Q: A phenylalanine sits beside an isoleucine in a loop of the target, a YokE-like PH domain-containing protein, facing a helical minibinder of 76 residues.

The target sequence is: MNIDVGTVVRWNNFPLPKYGEEKKPRWFICIGFTGIFAQVAEVYFCTTTAQIDKFNSGGIREKRDHYIFQTNHPKYSMFDENCIIDFEEKPYVVTKNKLNYHQNDIEIRGELDEQTLRMIYNCILKSNRRLSLMEKRDIHDSYNKFGITGLKKPK

The starting binder is: MPLSLSELHRRYRRIRRAYAAVLLAGSSGAAAEARLRRLRARLARVDAQMRAVMRRLGLSDDEIDEIMDSFEREDQ

How firm is what follows?

A: All structures and binding effects here are computed, and only experiments could confirm them. Each step mutates the best binder so far, called the baseline.

Q: How do Glu33 to Phe and Ala44 to Val, both in the binder's second helix, affect binding?

A: Predicted binding falls sharply. Phe33 rests against the target's Lys98 but cannot form the salt bridge that glutamate makes. Val44 adds the target's Ser132 to alanine's contact with Met134. Lost charge pairing, extra bulk or both could be responsible.

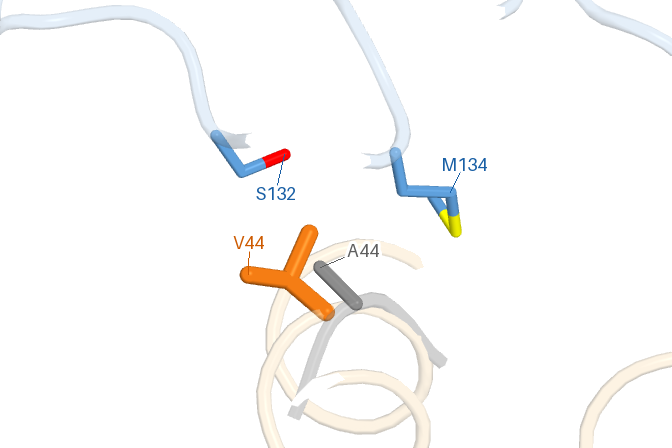
Ala44 to Val near Ser132 and Met134, with the old side chain gray, the new one orange and target residues blue. Dashes in these pictures mark polar contacts in a single prediction; the discussion ignores those that don't recur across predictions.

Q: Are Arg16 to Met, in the first helix, and Ala44 to Gly beneficial, detrimental or neutral?

A: Detrimental, by prediction. Met16 lies against the target's Ile36, as arginine does, while Gly44 only grazes Met134 and Ser132. Glycine also tends to destabilize helices, but the two effects can't be separated.

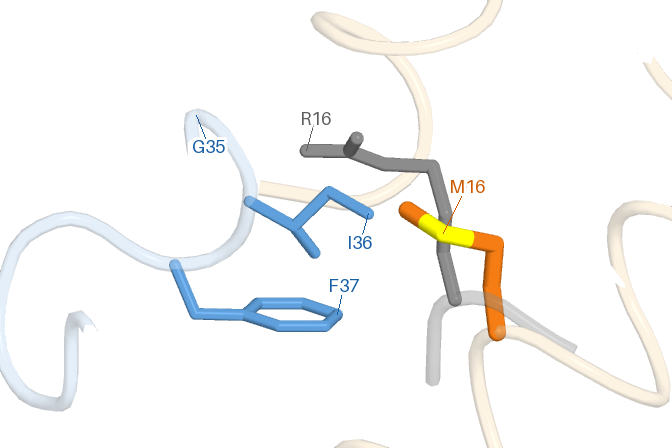
Arg16 to Met beside the target's Gly35, Ile36 and Phe37.

Q: Would Arg16 to Leu alone be expected to raise or lower binding?

A: It is predicted to lower it. Leucine keeps the contact with the target's Ile36, so the contacts don't explain the loss. Arginine's length or polar tip may matter.

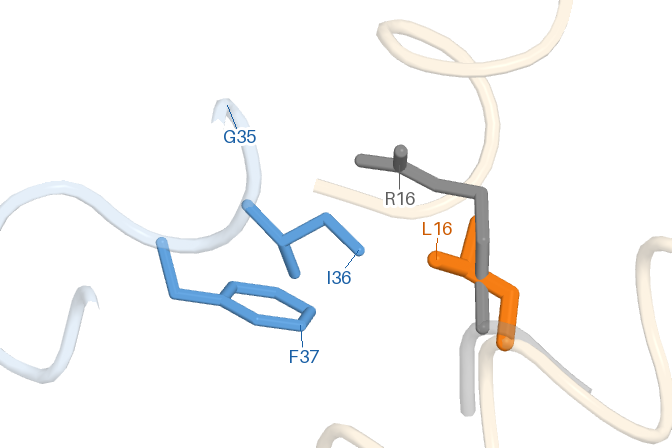
Arg16 to Leu beside the target's Gly35, Ile36 and Phe37.

Q: Would you keep or drop Ala44 to Leu?

A: Drop it; predicted binding suffers badly. Alanine fits against the target's Met134, but with leucine no reliable bound arrangement emerges. There is probably too little room for it.

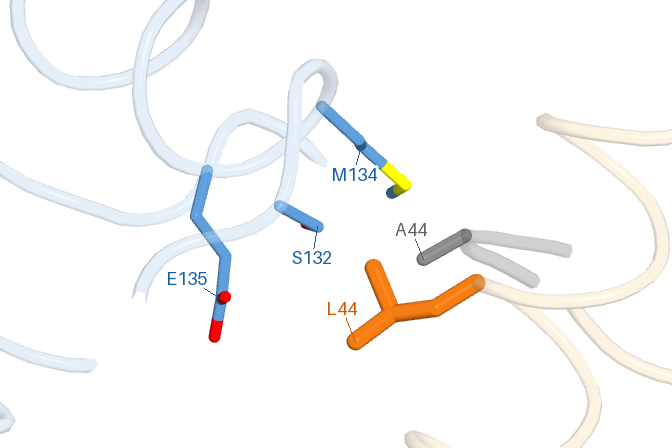
Ala44 to Leu near the target's Ser132, Met134 and Glu135.

Q: Should the pairing of Leu23 to Arg and Glu33 to Met be avoided?

A: Yes, predicted binding drops steeply, and the binder's placement becomes uncertain. The pair puts a charge where the first helix meets the target's Val40 and Glu42, and removes the acid that pairs with its Lys98. Either could hurt.

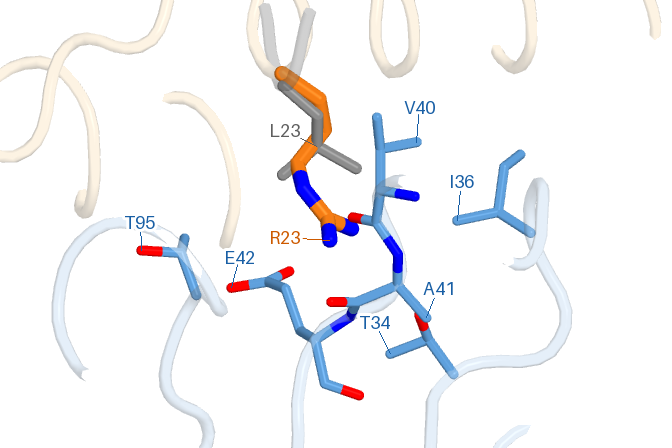
Leu23 to Arg, overlaid on the baseline's pose, near target residues including Ile36, Val40 and Glu42.

Q: Does the binder's Arg37 to Ala disrupt association?

A: No, association is predicted to improve, and this becomes the baseline. Neither side chain at this second-helix position steadily touches the target, so the effect seems indirect. The binder's Arg16 gains a hydrogen bond to the backbone of the target's Ile36, and Leu23 and Leu24 settle against the target's Phe37. In exchange, Leu24 leaves the target's Val40, and Asp47 leaves its Met134.

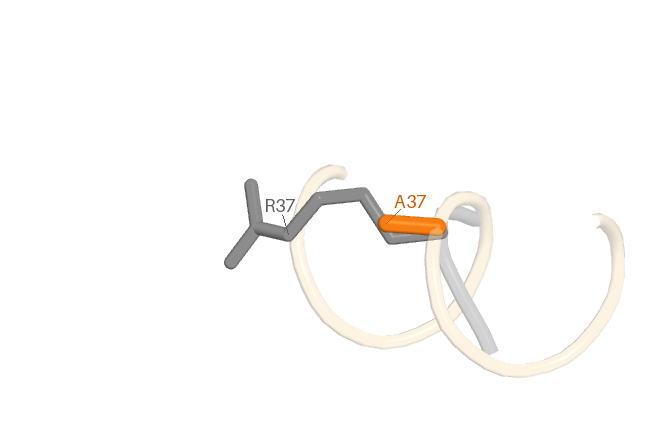
The binder's Arg37 to Ala, with no target residue close enough to draw.

Q: What does Tyr19 to Lys do to binding?

A: It goes far down in the prediction, with no dependable docked structure. From the first helix, tyrosine lies against the target's Ile36 and Glu42 and hydrogen-bonds to the latter. Lysine could in principle pair with that acid, but apparently cannot replace the ring's shape and hydroxyl.

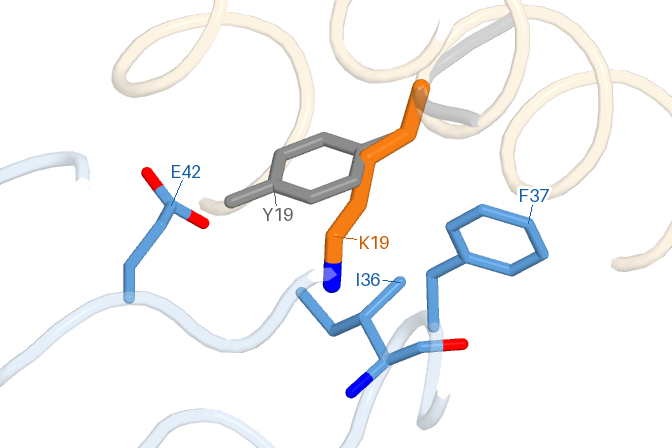
Tyr19 to Lys, overlaid on the baseline's pose, near the target's Ile36, Phe37 and Glu42.

Q: Which label fits Leu24 to Lys?

A: Detrimental, as modelled. Lysine still reaches the target's Phe37, but the neighbouring Leu23 loses that ring, and Arg16 loses its backbone hydrogen bond. A charged side chain seems to unsettle the fit around this hydrophobic loop.

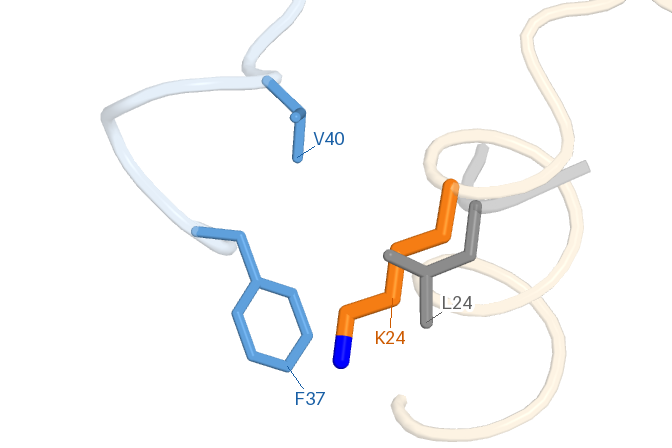
Leu24 to Lys beside the target's Phe37 and Val40.

Q: Is the binder's Leu36 to Phe expected to raise or lower binding?

A: Lower it, and by a lot, in the prediction. This second-helix leucine only brushes the target's Glu42 and Thr95. Phenylalanine presses on Thr95, while the binder's Leu23 and Arg40 come away from the target's Phe37 and Ile36, respectively. The ring may gain its contact by displacing more useful ones.

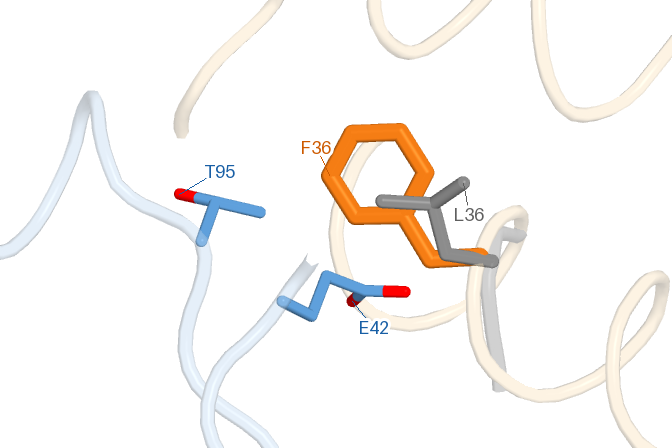
The binder's Leu36 to Phe near the target's Glu42 and Thr95.

Q: Keep or drop Ser28 to Ile with Asp61 to Glu?

A: Keep them; predicted binding improves, giving a new baseline. In the loop after the binder's first helix, serine meets only the target's Asn97, whereas isoleucine also reaches Lys98 and Tyr101. In the third helix, Asp61 skims the target's Lys155, and Glu61 has no lasting contact at this stage. The added hydrophobic packing is a plausible explanation, though neither mutation is tried alone.

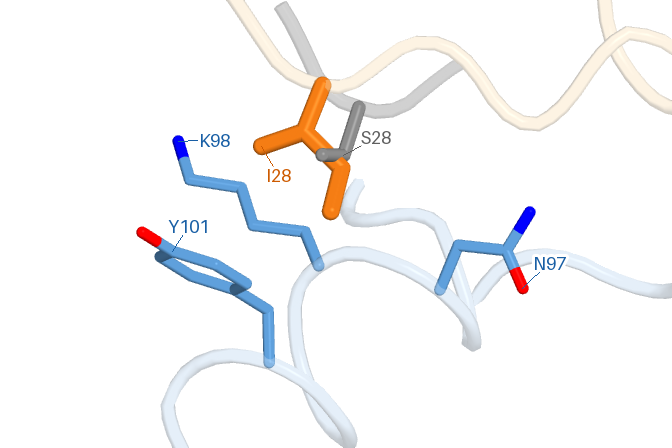
Ser28 to Ile beside the target's Asn97, Lys98 and Tyr101.

Q: Should Ser27 to Asp with Asp69 to Phe be avoided?

A: Not necessarily; the pair is predicted to be about neutral. Neither the loop position 27 nor the third-helix position 69 holds a steady target contact before or after. The baseline stays as it is.

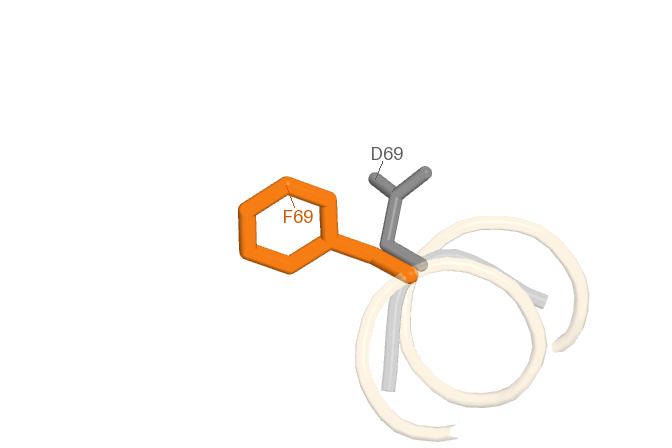
Asp69 to Phe, with no target residue near enough to show.

Q: Do Leu36 to Val and Ala44 to Phe disrupt association?

A: Yes, severely, according to the prediction. Val36, like leucine, hardly meets the target. Phe44 spreads over the target's Ser132, Met134 and Glu135, but the binder's Leu23 and Leu24 both lose Phe37. Bulk at 44 may shift the whole binder, which would fit the earlier leucine result, though Val36 could contribute.

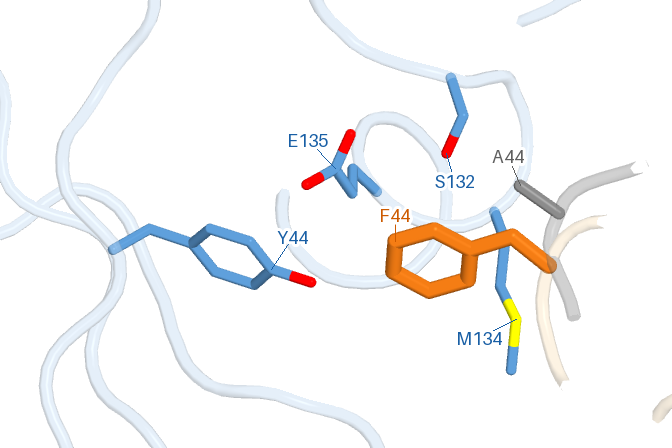
Ala44 to Phe near target residues including Ser132, Met134 and Glu135.

Q: How does binding respond to Glu33 to Arg with Asp62 to Ser?

A: It is predicted to plunge, leaving no trustworthy model of the complex. Arg33 would put a positive charge where glutamate pairs with the target's Lys98. Asp62, in the third helix, only glances off the target's Lys153, so the charge reversal is the likelier cause, though it isn't isolated.

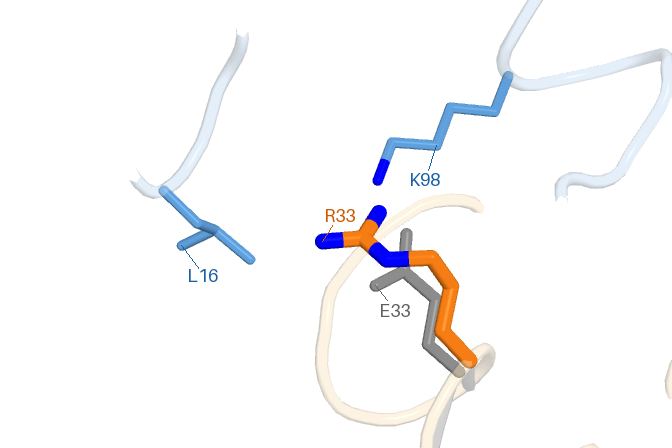
Glu33 to Arg, overlaid on the baseline's pose, near the target's Leu16 and Lys98.

Q: Beneficial, detrimental or neutral: Arg51 to Ser with Asp65 to Ser?

A: Beneficial in the prediction, and both carry forward. Arg51, in the second helix, sits against the target's like-charged Arg137, while Asp65, in the third, forms salt bridges with Arg137 and Lys153. The serines make only faint contacts, with Leu133 and Lys153 respectively. The binder's Asp47 now pairs with Arg137 and regains Met134, which Ala44 leaves. Relieved repulsion and this new pairing may outweigh the lost bridges.

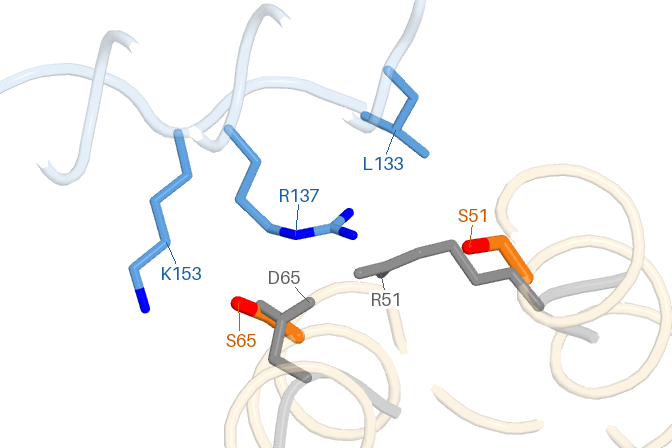
Arg51 to Ser and Asp65 to Ser near the target's Leu133, Arg137 and Lys153.

Q: Is Arg16 to Ile predicted to raise or lower binding?

A: Lower it, as modelled. Isoleucine scarcely reaches the target's Ile36, and its side chain cannot donate arginine's hydrogen bond to that backbone. As with leucine, a shorter, nonpolar residue seems a poor substitute.

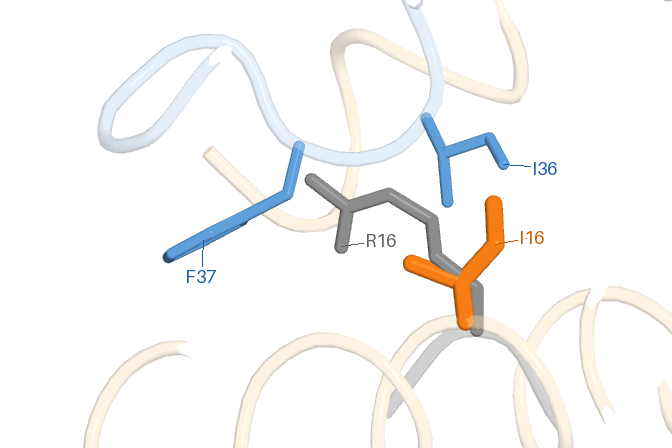
Arg16 to Ile beside the target's Ile36 and Phe37.

Q: Would you keep Arg16 to Trp with Arg40 to Val?

A: Drop them; predicted binding suffers heavily, and the binder finds no well-defined position. Besides replacing Arg16, the pair removes a second-helix arginine that lies against the target's Ile36 and Val93 and forms a salt bridge with Glu42. Valine is too short and uncharged to do the same, but each mutation's share is unknown.

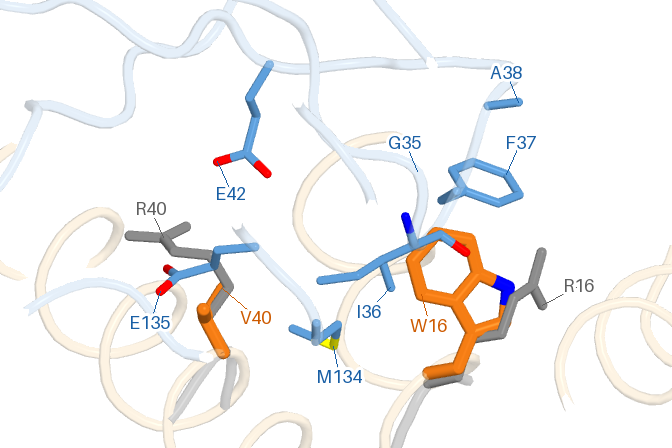
Arg40 to Val and Arg16 to Trp, overlaid on the baseline's pose, near target residues including Ile36, Phe37 and Glu42.

Q: Which design is best overall?

A: The one carrying Ser28 to Ile, Arg37 to Ala, Arg51 to Ser, Asp61 to Glu and Asp65 to Ser. It is predicted to bind far better than the start, with a confidently modelled interface.

Its sequence is: MPLSLSELHRRYRRIRRAYAAVLLAGSIGAAAEARLARLRARLARVDAQMSAVMRRLGLSEDEISEIMDSFEREDQ

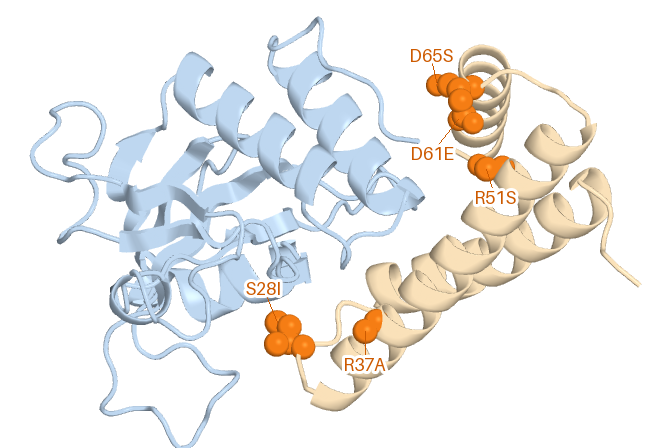
The final complex, with the target pale blue, the binder pale orange and side chains that differ from the start as orange spheres.

Q: What does this target want from a binder?

A: The predictions favor hydrophobic cover for the target's Ile36, Phe37 and Val40, supplied by the binder's Tyr19, Ala20, Leu23, Leu24 and Leu43. Polar partners surround that patch: Arg16 for the backbone of the target's Ile36, and Tyr19 and Arg40 for its Glu42.

Further out, they favor acids at binder positions 33 and 47, facing the target's Lys98 and Arg137, and a hydrophobic residue at 28 against its Asn97 and Tyr101. That evidence comes from paired mutations, as does the case for serines at 51 and 65. Alanine is preferred to arginine at binder position 37, apparently indirectly.

They disfavor nonpolar replacements at 16, lysine at 19 or 24, phenylalanine at 36, anything bulkier than alanine at 44 and, probably, positive charges facing the target's Lys98 or Arg137.